# Mutations in an antibody Fv modelled against SecA

The target was the protein export cytoplasm protein SecA ATPase RNA helicase from Alphaproteobacteria, possibly a single domain of it.

Target sequence: MCKGQAVATALISDDDRTRVTRFDFAPGSETGWHVHEYDYVIVTLTDCSMKMREPGDVEKETLIPAGTVYRRDKGIEHNVINAGASQMSFVEIELLE

Starting Fv, numbered sequentially along each chain: VH: QVQLQQSGPRLVRPSQTLSLTCAISGDSVSNGNFAWSWIRQSPSRGLEWLGRTIVGRYPENYYAVSVKSRITVNPDTSRNQFTLQLNSVTPEDTALYYCARGILRLPRVYGFDYWGQGTLVTVSS VL: QSALTQPASVSGSPGQSITISCTGTSSDFKHLFGVSWYQQHPDKAPKVLLYDVNKRPSGVSSRFSGSKSGNTASLTISGLQAEDQADYHCSSRDKRLRIVFGGGTKLTVL

Predicted complex (target, then binder):
């Protein structure tokens, strides 16, 4: 049984200052390994049960309630996995400047 | 083994539409881990990325600024292929055209791991 | 003019190491993202050597390595061999996620 990749939808893709993408995760699906190239804001659309894999075989789990807003600096490297039994969704707002 | 096989006419008259097809074996055009791109090469401009298509729940096409008013890239899931249409061609569109598979972690392409064999397209009267 | 500058040519002797640079030419390329490198022999399609700066696909020799600092990425070929004589192209992603290629570098093995 193969894990699926999260489904991305471009919400704003033609603005010079921001790029906004919605991510939808079926249970067990994942972003794949990636490095964030810009500072970004996350807005959760559902409760998000996240498992995050990081360099050095580090693994973290967290539950983030729907409607949570938080900001992360560029350079974070991880794979984000839906560890829950329900669909997980959030919006990523990249700050291009 | 993934293989991209190109087909299409090699001579196109100015103002007409250039149409090329890229058939995929060893993978699916619907594979969500990849984007399907067209890239061309000429002596004066070198390699030029033209655009890509992504197939899935939220399909998206994305094109280079230089051609975005004239280009369409379409997947064909029933035939496991994707096409290039470039409208209103001029002699400046003469180039060696490649299709390529792009490594995708949405919304980003990270490189092109398989390339078609190339099709030299000449635009002249 | 390409947004990415490569030297027009480089040369080296068998067994030596050489480095090919890829440098951003504008403020939009102060940092290079998604850098990839391609080898192209005459009359052949490009072949990927590295993607995402330093990731090597299966089947590509460990003699090829990549790095990046600021607006410059580098491809290093160690243990240079006659068959490495080819054109080498870099590419990077711009701020709008479009792909740009460097002008290419002709490597001669003497």
């Amino acid at each position: 049984m193969c894990k699926g990749q999260a489904v991305a939808t471009a919400l704003i893709s033609d603005d010079d200052r921001t790029r906004v993408t919605r991510f939808d995760f079926a249970p067990g699906s994942e972003t794949g390994w990636h490095v964030h190239e810009y500072d970004y804001v996350i807005v959760t659309l559902t409760d998000c049960s996240m498992k995050m894999r990081e360099p050095g075989d580090v693994e973290k789990e967290t539950l983030i309630p729907a409607g949570t807003v938080y900001r992360r600096d560029k350079g974070i490297e991880h794979n984000v996995i839906n560890a829950g039994a329900s669909q997980m969704s959030f919006v990523e707002i990249e700050l291009l400047e | 083994q993934v293989q991209l096989q190109q087909s299409g006419p090699r001579l196109v008259r100015p103002s007409q539409t250039l149409s090329l097809t890229c058939a995929i074996s060893g993978d699916s055009v619907s594979n969500g881990n990849f984007a399907w791109s067209w890239i061309r090469q000429s002596p004066s401009r070198g390699l030029e990325w033209l655009g890509r298509t992504i197939v899935g729940r939220y399909p998206e096409n994305y094109y280079a600024v230089s051609v975005k008013s004239r280009i369409t890239v379409n997947p064909d899931t029933s035939r496991n292929q994707f096409t290039l249409q470039l409208n209103s061609v001029t002699p400046e569109d003469t180039a060696l055209y490649y299709c390529a598979r792009g490594i995708l972690r949405l919304p980003r392409v990270y490189g092109f791991d398989y390339w078609g064999q190339g099709t030299l397209v000449t635009v002249s009267s | 003019q390409s947004a990415l500058t490569q030297p027009a040519s480089v040369s080296g002797s068998p067994g030596q190491s050489i480095t090919i640079s890829c440098t951003g030419t504008s403020s939009d390329f102060k940092h290079l993202f998604g850098v990839s490198w391609y080898q192209q022999h005459p009359d052949k399609a490009p072949k990927v050597l590295l993607y995402d700066v330093n990731k090597r696909p299966s089947g590509v020799s460990s003699r090829f390595s990549g790095s990046k600092s600021g607006n410059t990425a580098s491809l290093t070929i160690s243990g240079l061999q006659a068959e490495d004589q080819a054109d080498y192209h870099c590419s990077s992603r711009d701020k709008r996620l479009r792909i740009v290629f460097g002008g290419g570098t002709k490597l001669t093995v003497l």

All structures and binding effects described here were predicted from computer models of the interface, and none was measured.

## 1. Light R93Y

Light R93Y, in CDR-L3, ranked worse than the starting design, which remained the parent, the best design so far. Neither Fv could be placed on the target with confidence, so no contact could explain the cost of exchanging a positive side chain for an aromatic one.

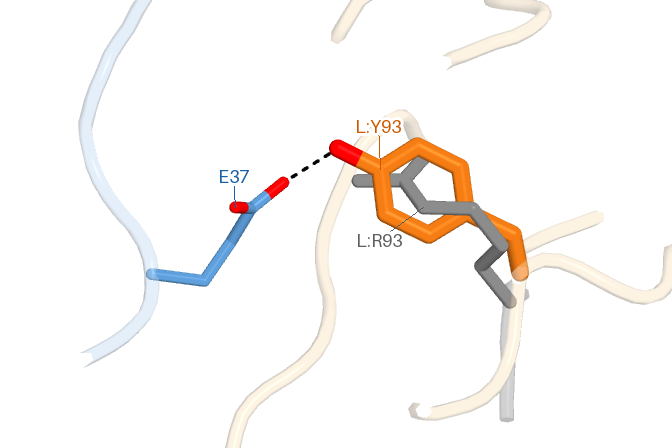
Light R93Y is shown with target E37, with the old side chain in gray, the new one in orange and the target residue in blue. The close-ups each come from a single predicted structure, whose polar contacts are dashed; a bond that most other predictions lack is treated as absent in the text.

## 2. Heavy P107L

Heavy P107L, in CDR-H3, was predicted to improve binding greatly. Whereas the proline version had no reliable binding mode, the variant docked with heavy L107 against target T9 and L11. Leucine probably supplied a nonpolar side chain long enough to reach this surface, and removing proline may also have freed the loop backbone to fit it. The variant became the parent.

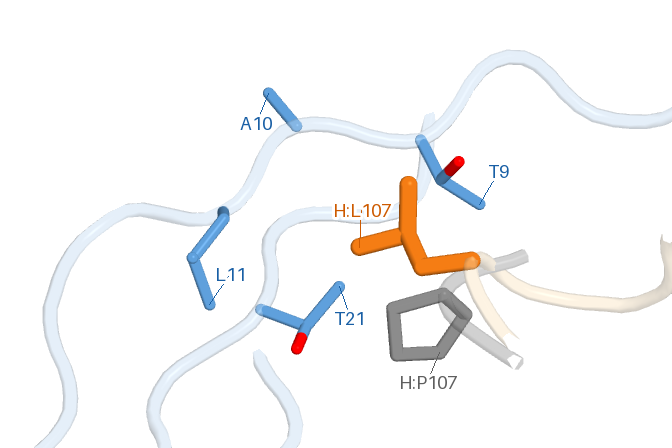
Heavy P107L is shown with target T9, A10, L11 and T21.

## 3. Heavy Y110W

Heavy Y110W, also in CDR-H3, gave a predicted loss and was not kept. Tyrosine only grazed target E37, and tryptophan did the same. The larger ring thus added no interaction, although the contacts did not show why it fared worse.

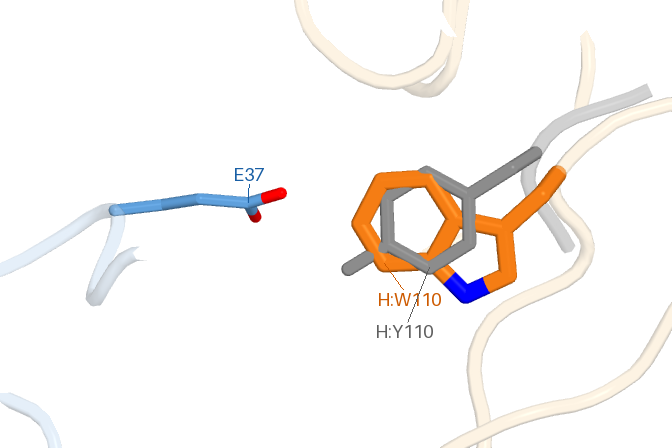
Heavy Y110W is shown with target E37.

## 4. Light L97P

The CDR-L3 mutation light L97P was predicted to impair binding, and the parent was retained. Proline rested against target R19, as leucine had. Elsewhere, heavy Y62 gained a hydrogen bond to target D14, while heavy R105 lost its bond to the backbone of target W33. Proline may have constrained the loop unfavorably, but this exchange of contacts gave no clear explanation.

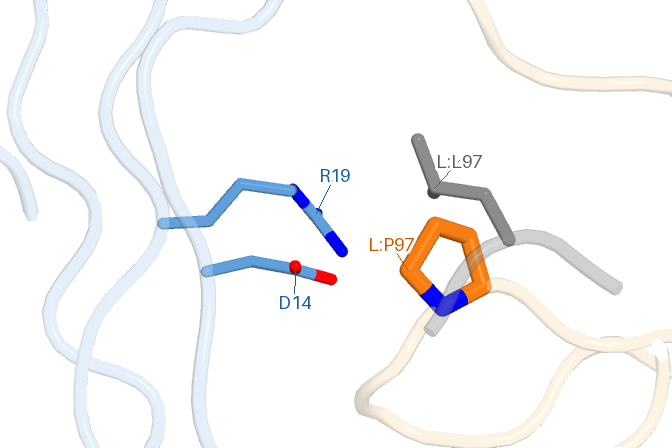
Light L97P is shown with target D14 and R19.

## 5. Light F33L

Light F33L, in CDR-L1, was predicted to be harmless, ranking about level with the parent, and was not carried forward. Leucine preserved the packing against target E37 and Y38, which suggested that an aromatic ring was not essential there. Heavy Y62 gained a hydrogen bond to target D14, heavy R105 lost its bond to the target W33 backbone, and heavy L106 lost contact with target F23, with little net effect.

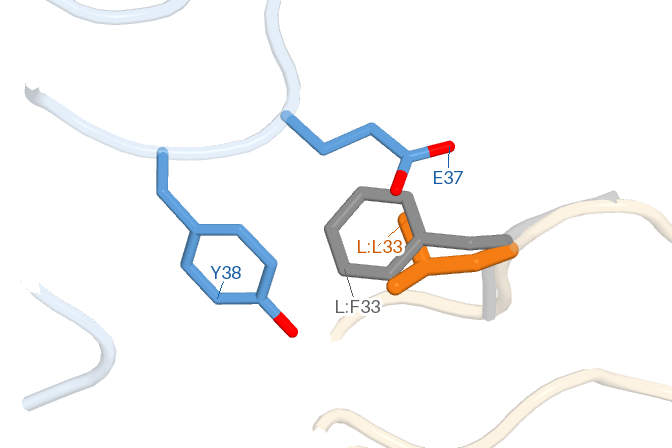
Light F33L is shown with target E37 and Y38.

## 6. Heavy L106F

A large predicted loss followed heavy L106F in CDR-H3, so leucine was kept. In the parent, it sat against target F23, T31 and H34. Phenylalanine reached these residues as well as target H36 and E92, but the Fv shifted on the target. Heavy R105 lost its hydrogen bond to the target W33 backbone, heavy L107 left target T9, and light K95 no longer packed against target D16. The ring was probably too bulky to fit without displacing other parts of the interface.

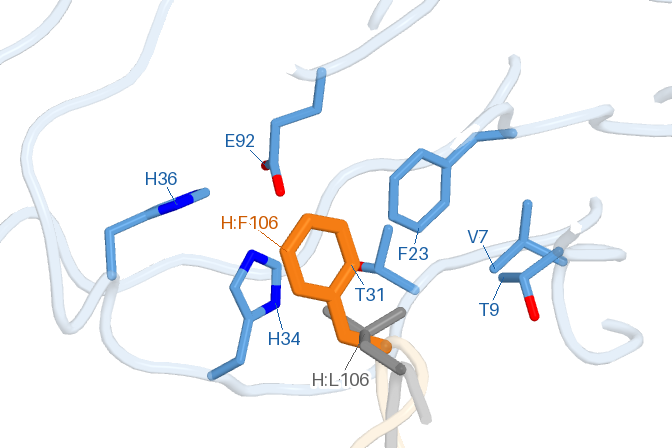
Heavy L106F is shown with target residues including F23, T31, H34, H36 and E92.

## 7. Heavy E60I and light K95D

Heavy E60I in CDR-H2 and light K95D in CDR-L3 together ranked far worse than the parent, and neither was kept. Heavy E60 had brushed target L11, whereas isoleucine lay against target A10. Light K95 had packed against target D16 and hydrogen-bonded to its backbone. Aspartate gave up those contacts, kept the bond from its own backbone to target R19, and met target Y38 through packing and a hydrogen bond.

Heavy R57 gained a salt bridge to target D24 but approached the like charge of target R22 and lost its hydrogen bond to target Q87. Both it and heavy Y58 left target A8. A negative charge near the acidic target loop D14–D16 was a plausible cause of the loss, but neither mutation was tested alone.

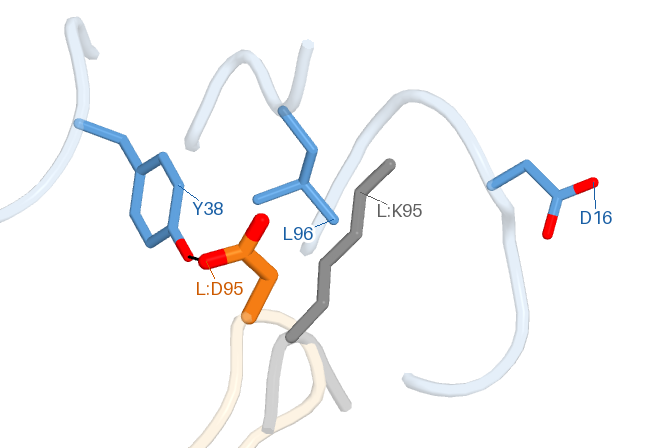
Light K95D is shown with target D16, Y38 and L96.

## 8. Light R93N

Light R93N was predicted to diminish binding sharply, and the parent stood. Arginine had formed a salt bridge with target E37, while the shorter, neutral asparagine made no lasting contact with the target. The Fv moved, separating heavy R57 from target A8 and heavy Y58 from target A8 and T9. The salt bridge therefore appeared to help orient both chains.

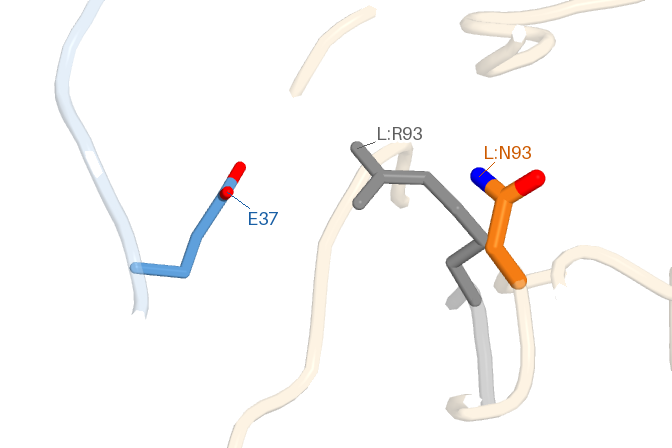
Light R93N is shown with target E37.

## 9. Heavy L106V and light F33D

Combining heavy L106V with light F33D was predicted to be very harmful, and the pair was dropped. In the parent, heavy L106 lay against target F23, T31 and H34, and light F33 against target E37 and Y38. The variant could not be docked reliably, so its contacts were unknown. Aspartate may have been repelled by target E37, but this variant alone could not separate that effect from the shortening of heavy L106.

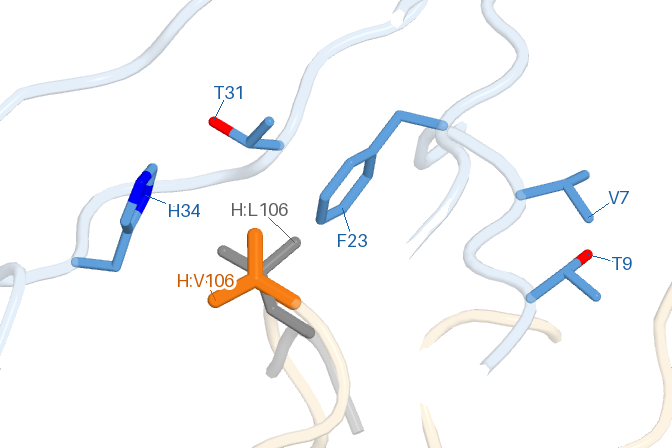
Heavy L106V is shown with target V7, T9, F23, T31 and H34.

## 10. Light R93H

Light R93H ranked far worse than the parent and was discarded. Histidine lost the salt bridge to target E37 and found no stable contact in its place. The Fv again shifted: heavy L107 gained packing against target A8 and A10, but heavy R57 and Y58 left target A8, and heavy R57 lost its hydrogen bond to target Q87. Being shorter and mostly uncharged, histidine probably shared the limitations of asparagine.

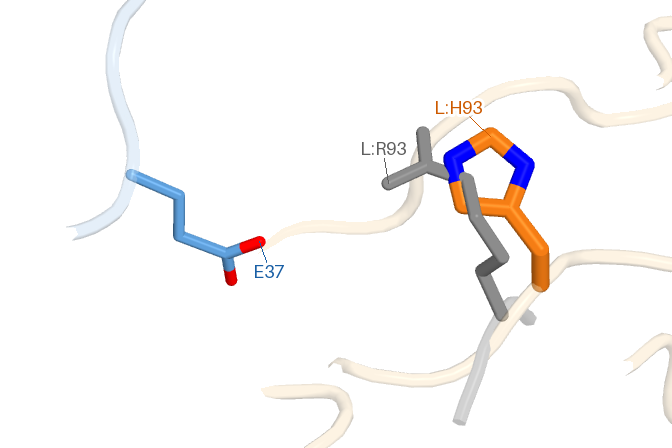
Light R93H is shown with target E37.

## 11. Heavy L106G and light R93Y

Heavy L106G with light R93Y produced a large predicted loss, leaving the parent in place. Glycine gave up the packing against target F23, T31 and H34 and only skimmed target A8. Tyrosine packed against target E37 and hydrogen-bonded to it, but could not pair with its charge. Heavy R57 lost its hydrogen bond to target Q87, and heavy Y58 lost both its packing against target A8 and its hydrogen bond to target D24. Either the missing leucine or the missing salt bridge could have contributed.

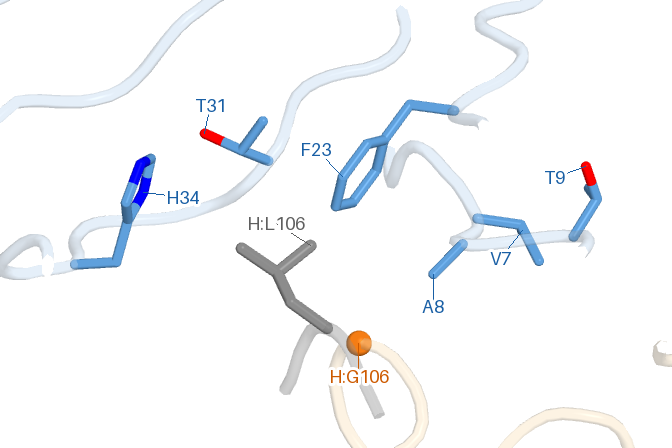
Heavy L106G is shown with target residues including A8, F23, T31 and H34.

## 12. Heavy L106V

On its own, heavy L106V left predicted binding about unchanged and was not adopted. Valine maintained the contacts with target F23, T31 and H34, so a smaller aliphatic side chain appeared sufficient. This pointed to light F33D as the likely source of the loss in variant 9, although an effect specific to the combination remained possible.

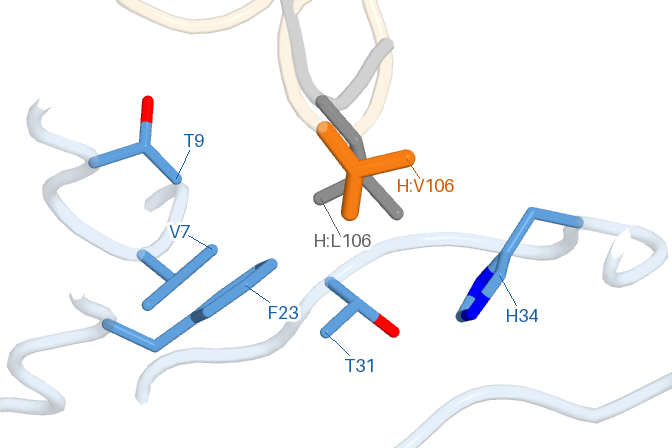
Heavy L106V is shown with target V7, T9, F23, T31 and H34.

## 13. Heavy L106E and light R96Y

Heavy L106E, paired with light R96Y in CDR-L3, was predicted to impair binding severely, and neither was retained. Glutamate still lay against target F23 and T31, but lost target H34 and brought its negative charge close to target E92. Light R96 had packed against target D14 and D15 and formed salt bridges with target D14 and D16. Tyrosine offered only packing against target D14 and a hydrogen bond to target D16.

Elsewhere, hydrogen bonds formed between heavy N33 and target Q5 and between the backbones of heavy Y58 and target A10. Heavy L107 replaced heavy R57 and Y58 against target A8, and the bond from heavy R57 to target Q87 disappeared. Both mutations plausibly worsened the charge match, and their shares could not be separated.

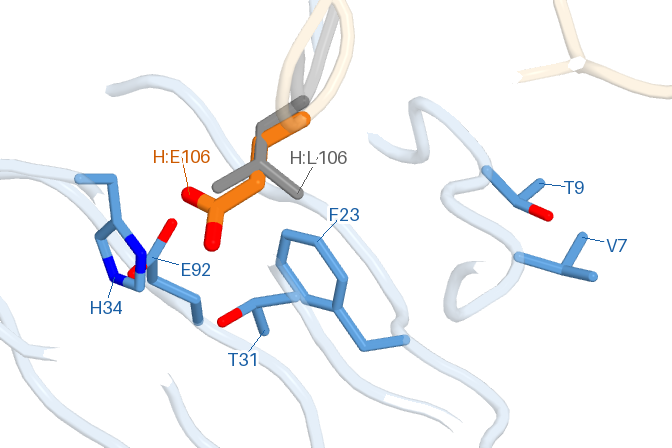
Heavy L106E is shown with target residues including F23, T31, H34 and E92.

## 14. Heavy R105H

Heavy R105H, in CDR-H3, was predicted to boost binding. Arginine had hydrogen-bonded to the backbone of target W33, whereas histidine bonded to the backbone of target T31 and lay against target G32. Glycine leaves the main chain exposed, and a compact polar ring probably suited that surface better than a long, flexible side chain. The gain came even though heavy R57 lost its hydrogen bond to target Q87. This variant, which also carried heavy P107L, became the parent.

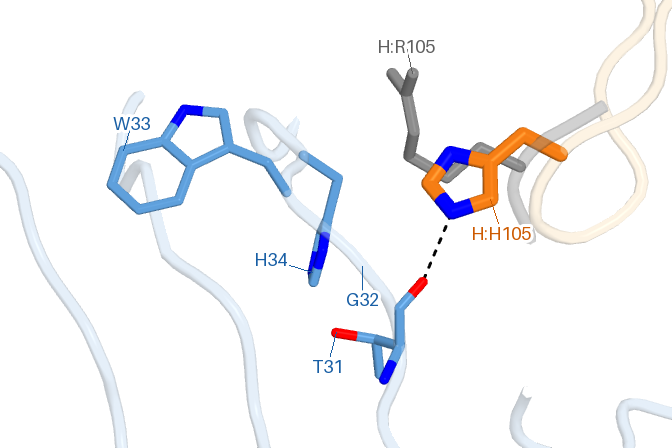
Heavy R105H is shown with target T31, G32, W33 and H34.

## 15. Heavy I54A and heavy E60L

The CDR-H2 mutations heavy I54A and E60L together ranked better than the parent, and both were kept. Neither residue at heavy position 54 made a persistent target contact. Heavy E60 had packed against target L11 in this parent, while leucine only grazed target A10.

The larger changes lay elsewhere. Heavy R57 gained packing against target Q5 and V7 and a backbone-to-backbone hydrogen bond with target A8, while heavy Y58 left target T9 and heavy R108 lost a salt bridge to target E94. The pair may have acted indirectly by letting CDR-H2 settle along the target strand, but neither mutation could be credited alone.

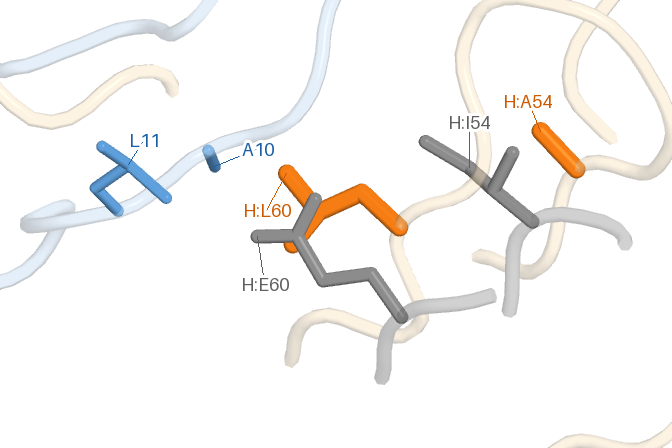
Heavy E60L and I54A are shown with target A10 and L11.

## The best design and what the predictions favored

The best design carried heavy I54A, E60L, R105H and P107L with an unchanged light chain. It ranked far better than the start, and its interface was predicted with confidence.

Final sequence: VH: QVQLQQSGPRLVRPSQTLSLTCAISGDSVSNGNFAWSWIRQSPSRGLEWLGRTAVGRYPLNYYAVSVKSRITVNPDTSRNQFTLQLNSVTPEDTALYYCARGILHLLRVYGFDYWGQGTLVTVSS VL: QSALTQPASVSGSPGQSITISCTGTSSDFKHLFGVSWYQQHPDKAPKVLLYDVNKRPSGVSSRFSGSKSGNTASLTISGLQAEDQADYHCSSRDKRLRIVFGGGTKLTVL

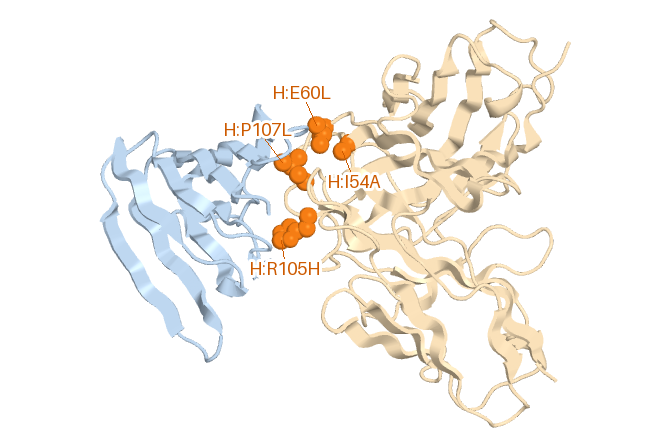
The whole final complex is shown with the target in pale blue, the binder in pale orange and the side chains that differ from the start as orange spheres.

In CDR-H3, the predictions favored histidine at heavy 105 against target T31 and G32, leucine or valine at heavy 106 against target T31 and H34, and leucine at heavy 107, which finally lay against target A8, A10 and T21. Heavy R57 and Y58 extended this surface along target Q5, V7 and A8.

Around it, the predictions favored long, positive side chains facing the target's acidic loops. Light R93 and heavy R108 paired with target E37, while light K95, R96 and R98 and heavy K68 engaged target D14–D16. Of these, only light R93 was tested by single mutations. At light 33, either phenylalanine or leucine served against target E37 and Y38.

The predictions disfavored replacing light R93, placing phenylalanine at heavy 106 or tryptophan at heavy 110, and having proline at heavy 107 or light 97. With less certainty, because the evidence came from paired mutations, they also argued against glycine at heavy 106, tyrosine at light 96 and acidic residues at light 33, light 95 or heavy 106.